Biochemist: The site on 5-formyltetrahydrofolate cyclo-ligase from Clostridiaceae mixes charged side chains, aromatic rings and a glycine-rich loop. How does a 72-residue minibinder suit all three?

Target: MIDKKELREKSMVKRDGLSKDKINEYDGNIFERVIESKYYKEANCIFIFVSYKSEVHTHEIIKRALKDNKRVCVPKIISLKDGMEVIEIKSFSELKPGEKGILEPVDFSRKVDPMEIDIVFTPGLAFDNKGGRLGYGGGFYDKFFKRLKKDTPKVGLAYSFQIVDFVPMYEWDVRINDIIVNE

Starting binder: MDELFERFLRAASSEEDREALRSYRRQMSPRRFRAALRFAVAMGNNAEQLIDFLDGLPYGILRDRFEALLRQ

Predicted structure:
Amino acid sequence: MIDKKELREKSMVKRDGLSKDKINEYDGNIFERVIESKYYKEANCIFIFVSYKSEVHTHEIIKRALKDNKRVCVPKIISLKDGMEVIEIKSFSELKPGEKGILEPVDFSRKVDPMEIDIVFTPGLAFDNKGGRLGYGGGFYDKFFKRLKKDTPKVGLAYSFQIVDFVPMYEWDVRINDIIVNE
Amino acid sequence: MDELFERFLRAASSEEDREALRSYRRQMSPRRFRAALRFAVAMGNNAEQLIDFLDGLPYGILRDRFEALLRQ
């Protein structure tokens, strides 16, 4: 059975090897599939990662959700003790590059109870078709998921090459409900 | 920090996991390794979750987020 470390190494090589044209094509297709999904259409309050480096591009999804008058919440780690906080933004311009160019909200006064979230769009390095998700190793999403309503959908945004036959899942890892993938 | 490290070693479920922790301690700067231990305690992580975190640090997204937290 492939271990998490080996799977991470293989997954990063594939991610970093994509041409810019291919990435733009995939990101555009994923955007369309998100906007057309029942998850997006039915949600009033979305929680979505702010993409960084080679992650599936979410910036246009965020901007569209704000234009569609949805509540848009993004993660911020304010302290290690508290982990990932849910911060509502009113415009994309609230996201500023901090250390290492990571976009995050400067004003984090609008903290939202995770129970208010209707849909979580989730990052990952690899996904399988049984709800397995390989994160970057920080455990932030797995712990965060436990704070959601039981039936809140957790939907991965993935490039098709990130779908694998099997993701190793330990007892503390949380499975997701669905994946939106480029065609 | 030796005492906290020894607690993670004792709690590890396999000798493979213990050797992984020792290897990371040897390879990382003491400052970064202590920060990772403190992070694991703050998150309530067990030894396997700490190893998973350490395995992920070479990959840019987690590395960059961890470094940003260290600068606070």

Structural biologist: We can compare mutations in the binder. These structures and outcomes come from prediction, not measurement, so real binding may differ.

Biochemist: The opening round changes glutamate 48 to aspartate and aspartate 64 to serine. Glu48 rests against target Trp172; Asp64 hydrogen-bonds to target Tyr52 and pairs with Lys53. Does this affect binding?

Structural biologist: It seems to: predicted binding weakens, and no reliable pose emerges. Serine cannot form a salt bridge, though the shorter side chain at 48 may also matter.

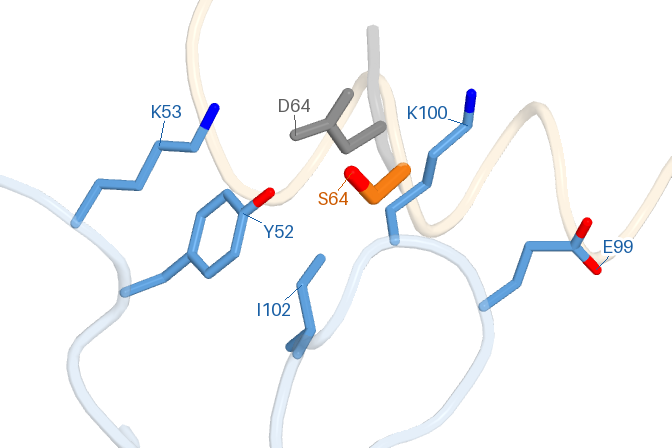
Aspartate 64 to serine near target Tyr52, Lys53 and Lys100, with the old side chain gray, the new orange and target residues blue. In every panel, a dashed line is a polar contact in that particular model; some don't hold up in repeat predictions, and the text doesn't count them.

Biochemist: Next, tyrosine 24 to isoleucine and phenylalanine 53 to histidine. Tyr24 grazes target Lys5; Phe53 lies on target Gly137 and Gly138. Is binding diminished?

Structural biologist: Yes, greatly, in the prediction, with no dependable placement. The exposed glycine backbone may prefer a nonpolar ring, but neither mutation is isolated.

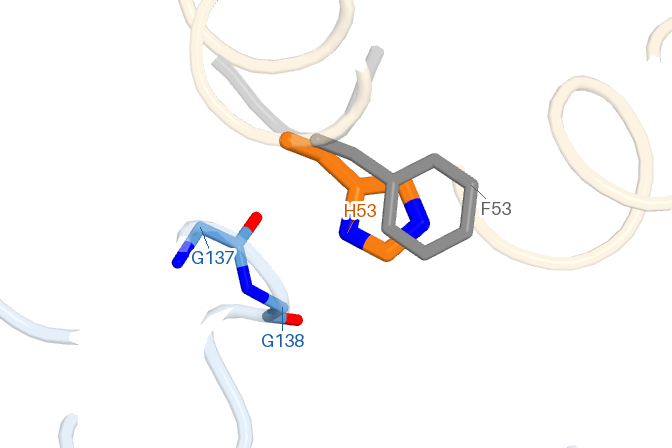
Phenylalanine 53 to histidine, overlaid on the earlier pose beside target Gly137 and Gly138.

Biochemist: Take tyrosine 24 to arginine, aspartate 64 to leucine and leucine 69 to phenylalanine. Besides the contacts we know, Leu69 sits against target Ile77 and Leu80. Stronger or weaker?

Structural biologist: Much weaker, as modelled, and the pose is uncertain. Again position 64 loses its charge, while phenylalanine might crowd the patch at 69.

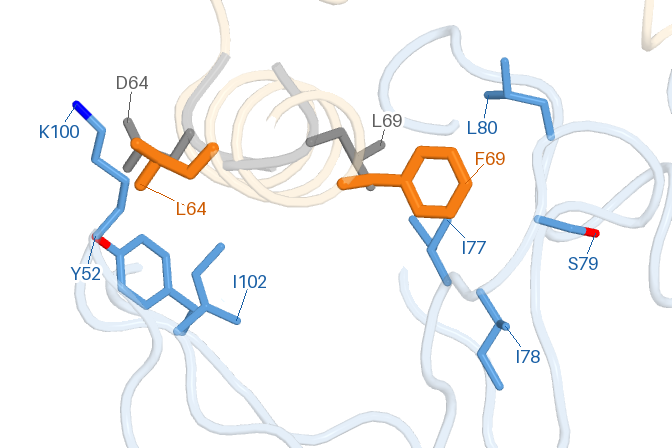
Aspartate 64 to leucine and leucine 69 to phenylalanine near target Tyr52, Ile77 and Leu80.

Biochemist: Now alanine 42 to arginine, leucine 62 to methionine and leucine 69 to arginine. Ala42 and Leu69 share target Leu80; Leu62 meets target Tyr136 and Gly137. Would binding be unaffected?

Structural biologist: No, it is expected to drop, leaving no trustworthy pose. Charged arginines plausibly suit that greasy leucine poorly. The starting design remains the current lead.

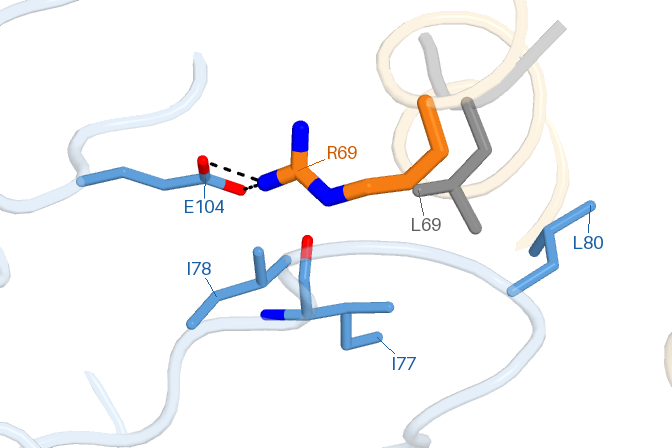
Leucine 69 to arginine near target Ile77 and Leu80.

Biochemist: Consider asparagine 45 to phenylalanine, glutamine 49 to arginine and proline 58 to serine. Only Gln49 has a steady partner, target Trp172. What happens to the interaction?

Structural biologist: It is predicted to tighten, and all three are carried forward. Arg49 lies against that tryptophan, possibly a cation–π interaction; Phe45 brushes target Gly138, and Ser58 has no lasting contact. Binder Asp55 also gains salt bridges to target Lys5 and Arg8. Credit cannot be apportioned.

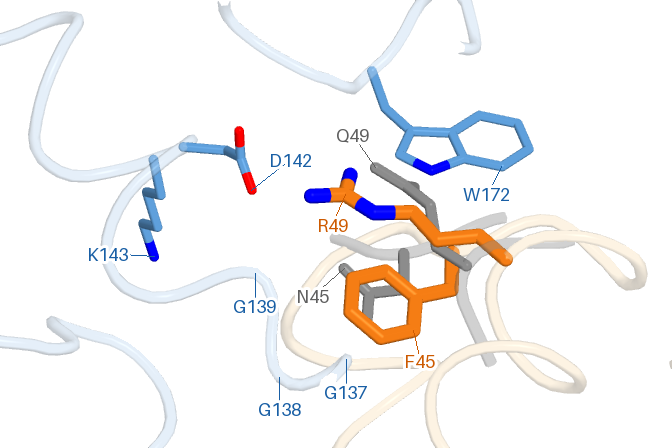
Glutamine 49 to arginine and asparagine 45 to phenylalanine near target Trp172 and Gly138.

Biochemist: Suppose the current lead acquires phenylalanine 39 to tyrosine, isoleucine 61 to glycine and leucine 62 to glycine. Phe39 contacts target Leu80 and Phe140, Ile61 target Tyr52, Glu55 and Tyr136, and Leu62 target Tyr136 through Gly138. Which way does binding move?

Structural biologist: Downward, the model suggests. Tyr39 keeps target Leu80 but loses Phe140, and the glycines hardly reach the target. Either loss could contribute.

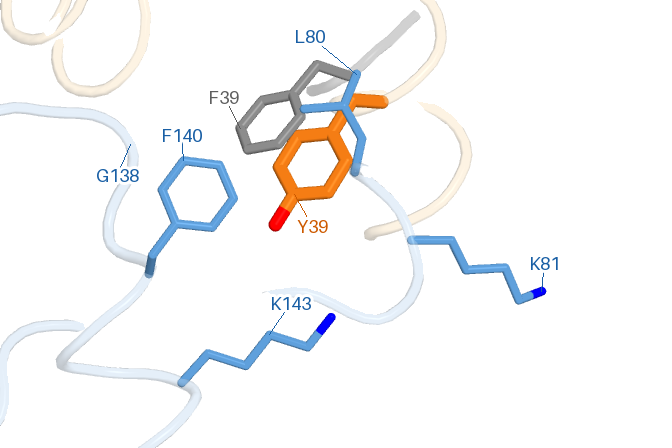
Phenylalanine 39 to tyrosine near target Leu80 and Phe140.

Biochemist: Tell me whether asparagine 46 to proline and glycine 60 to proline affect binding. Asn46, in a loop, skims target Glu171 and Trp172; Gly60, starting the last helix, skims target Lys53.

Structural biologist: They seem to: computed binding improves, and both join the current lead. Pro46 settles against target Trp172, while Pro60 lightly touches target Tyr52 and Lys53. Proline's rigidity may preorganize the backbone, outweighing the loss of binder Asp55's salt bridges.

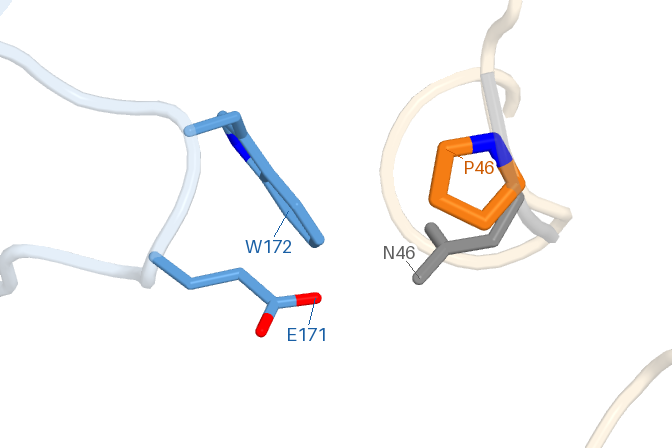
Asparagine 46 to proline beside target Glu171 and Trp172.

Biochemist: Try phenylalanine 39 to tyrosine, leucine 62 to glycine and glutamine 72 to arginine. The first two start with the same partners as before; Gln72 grazes target Ile77 and Ile78. Is binding diminished?

Structural biologist: Yes, it is predicted to be. Tyr39 hydrogen-bonds to target Gly138's backbone, and Arg72 pairs with target Glu104 but approaches the like-charged Lys76. Gly62 gives up most of the leucine's packing, which those gains may not repay.

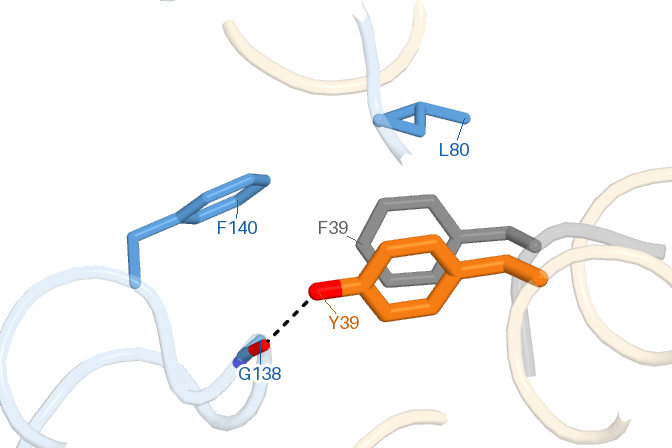
Phenylalanine 39 to tyrosine among target Leu80, Gly138 and Phe140.

Biochemist: And just phenylalanine 39 to tyrosine with leucine 62 to glycine, replacing those same contacts: stronger or weaker than the current lead?

Structural biologist: Weaker, by prediction, so the setback does not require Arg72. Tyr39 again bonds to target Gly138 and Gly62 scarcely reaches target Tyr136. The new hydrogen bond may not cover the cost of shedding water from a hydroxyl.

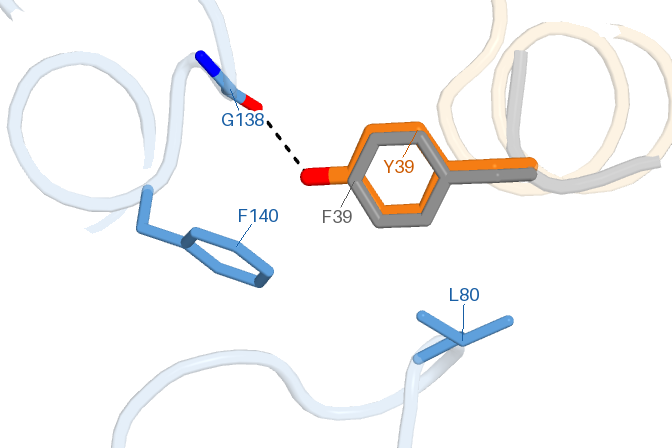
Phenylalanine 39 to tyrosine beside target Leu80, Gly138 and Phe140.

Biochemist: Would arginine 49 to glutamine and proline 60 to glycine leave binding unaffected? Arg49 leans on target Trp172, and Pro60 brushes target Tyr52 and Lys53.

Structural biologist: No, modelled binding drops sharply, with no convincing pose. Both mutations restore starting residues, suggesting that the arginine's contact, the proline's stiffness or both now matter.

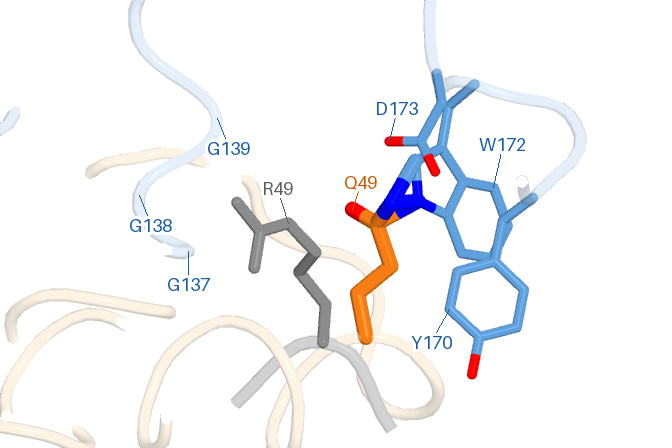
Arginine 49 to glutamine near target Trp172.

Biochemist: Say what arginine 32 to leucine, isoleucine 61 to glycine and leucine 62 to glycine do. Arg32 has no steady partner; Ile61 meets target Glu55 and Tyr136, and Leu62 target Tyr136 through Gly138.

Structural biologist: They tighten the predicted interaction and are carried forward. Leu32 stays off the target and the glycines only graze it, while binder Glu16 gains target Ile2 and binder Asp55 regains target Lys5. Perhaps trimming lets the binder reseat. The earlier setbacks with glycine here all included Tyr39, which casts suspicion on it, although the backgrounds differ too.

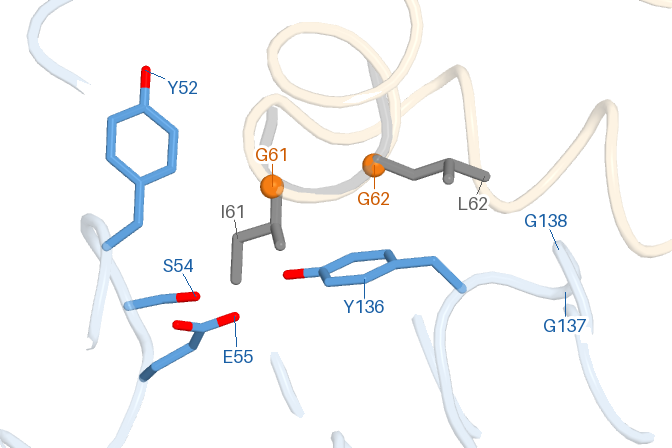
Isoleucine 61 to glycine and leucine 62 to glycine near target Tyr52 and Tyr136.

Biochemist: Imagine arginine 34 to glutamate, valine 41 to alanine and glycine 44 to glutamate, none steadily touching the target beforehand. Where does binding go?

Structural biologist: Probably nowhere; the prediction stays flat. The replacements also stay clear, which likely explains it. The current lead stands.

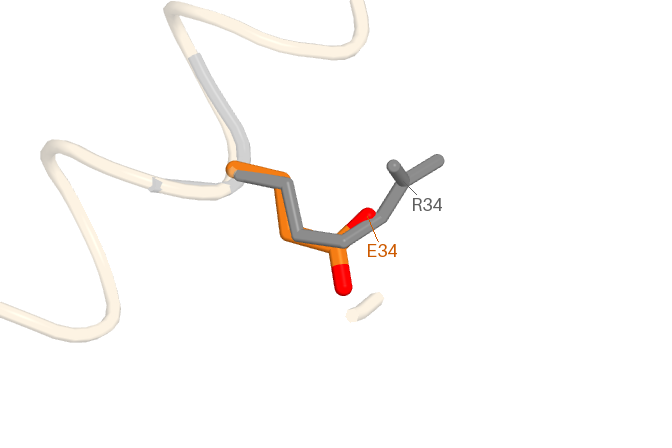
Arginine 34 to glutamate, with no target residue close enough to draw.

Biochemist: Do phenylalanine 39 to leucine, phenylalanine 53 to tyrosine and arginine 65 to valine affect binding? The rings lie on target Leu80 and Phe140, and Gly137 and Gly138, respectively. Arg65 contacts target Tyr52, bonds to Val50's backbone and pairs with Glu55.

Structural biologist: They seem to: predicted binding weakens greatly. Leu39 loses target Phe140, Tyr53 adds target Leu80, and Val65 touches Phe140 instead of its former partners. Losing that polar network is a plausible cause, though both rings change too.

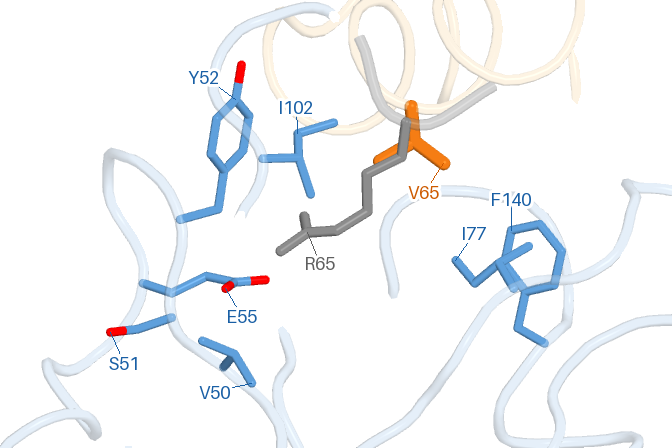
Arginine 65 to valine near target Val50, Tyr52, Glu55 and Phe140.

Biochemist: Is binding diminished by glutamate 16 to histidine and aspartate 55 to leucine? Glu16 touches target Ile2; Asp55 pairs with target Lys5 and Arg8.

Structural biologist: Yes, in the model. His16 hydrogen-bonds to target Asp3, and Leu55 rests on target Lys4 and Arg8 without offsetting their charge. Binder Asp52 also loses its bridge to Arg8. This basic helix probably prefers acids.

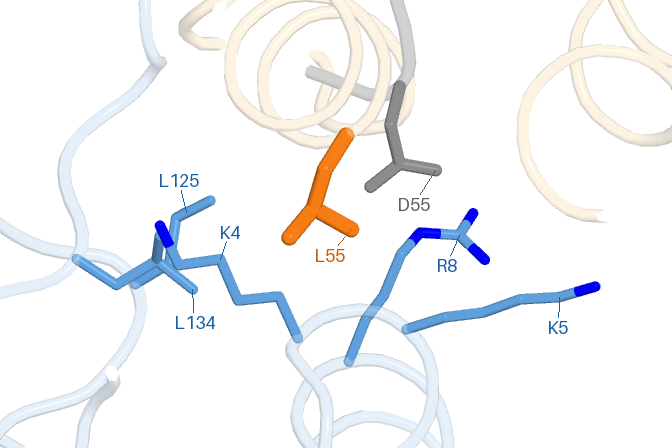
Aspartate 55 to leucine facing target Lys4, Lys5 and Arg8.

Biochemist: Take arginine 34 to glutamate, arginine 71 to serine and glutamine 72 to arginine. Arg34 is free, Arg71 pairs with target Glu99, and Gln72 bonds to target Ile77's backbone. Stronger or weaker?

Structural biologist: Neither; computed binding is about equivalent, so the current lead stays. Glu34 and Ser71 have no steady contacts. Arg72 keeps the backbone bond and pairs with target Glu104 near Lys76, so one salt bridge may replace another.

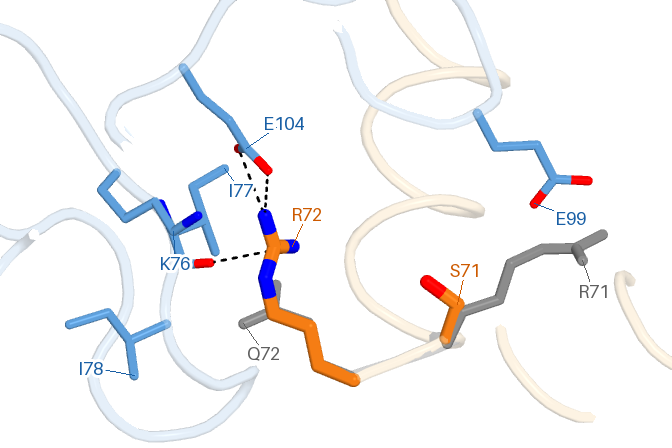
Glutamine 72 to arginine and arginine 71 to serine near target Ile77, Glu99 and Glu104.

Biochemist: Would aspartate 52 to leucine and leucine 69 to tryptophan leave binding unaffected? Asp52 touches target Met1 and pairs with Lys4 and Arg8; Leu69 nestles against target Ile77, Ser79 and Leu80.

Structural biologist: No, predicted binding falls steeply, and no pose is credible. Lost charge pairing, excess bulk or both could be responsible.

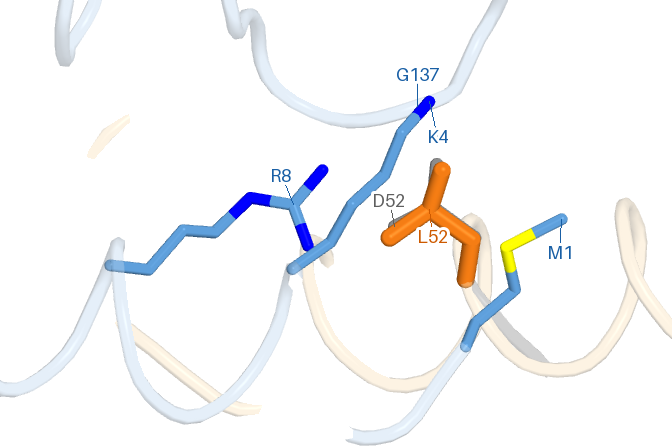
Aspartate 52 to leucine, overlaid on the earlier pose near target Met1, Lys4 and Arg8.

Biochemist: Which design is best overall?

Structural biologist: The one carrying Leu32, Phe45, Pro46, Arg49, Ser58, Pro60, Gly61 and Gly62. It is predicted to bind far better than the start, with a confidently modelled interface.

Final binder: MDELFERFLRAASSEEDREALRSYRRQMSPRLFRAALRFAVAMGFPAERLIDFLDGLSYPGGRDRFEALLRQ

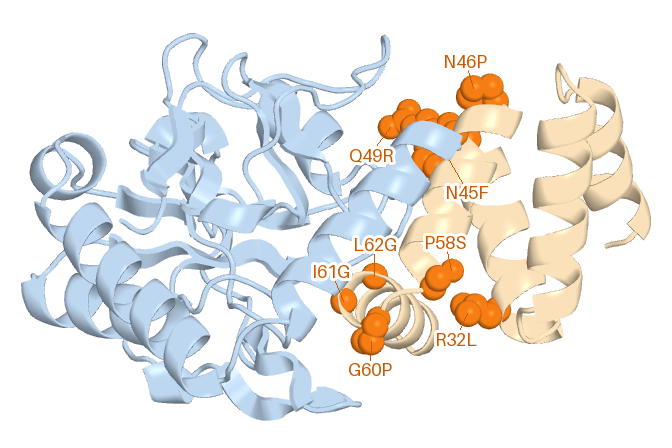
The final complex, with the target pale blue, the binder pale orange and side chains differing from the start as orange spheres.

Biochemist: So what does this target want?

Structural biologist: The predictions favor acids at binder positions 52 and 55, facing target Lys4, Lys5 and Arg8. They favor aspartate at 64 for target Tyr52, Lys53 and Lys100, and arginine at 65 for target Val50 and Glu55. Nonpolar contacts come from binder Phe39 on target Leu80 and Phe140, binder Phe53 on the glycine loop, and binder Leu69 on target Ile77 and Leu80. Binder Pro46 and Arg49 suit target Trp172, and proline at 60 accommodates glycines at 61 and 62.

Because mutations come in groups, each preference is an inference. Still, the predictions argue against neutralizing those charges, replacing the phenylalanines at 39 and 53, or putting bulk or charge at 69.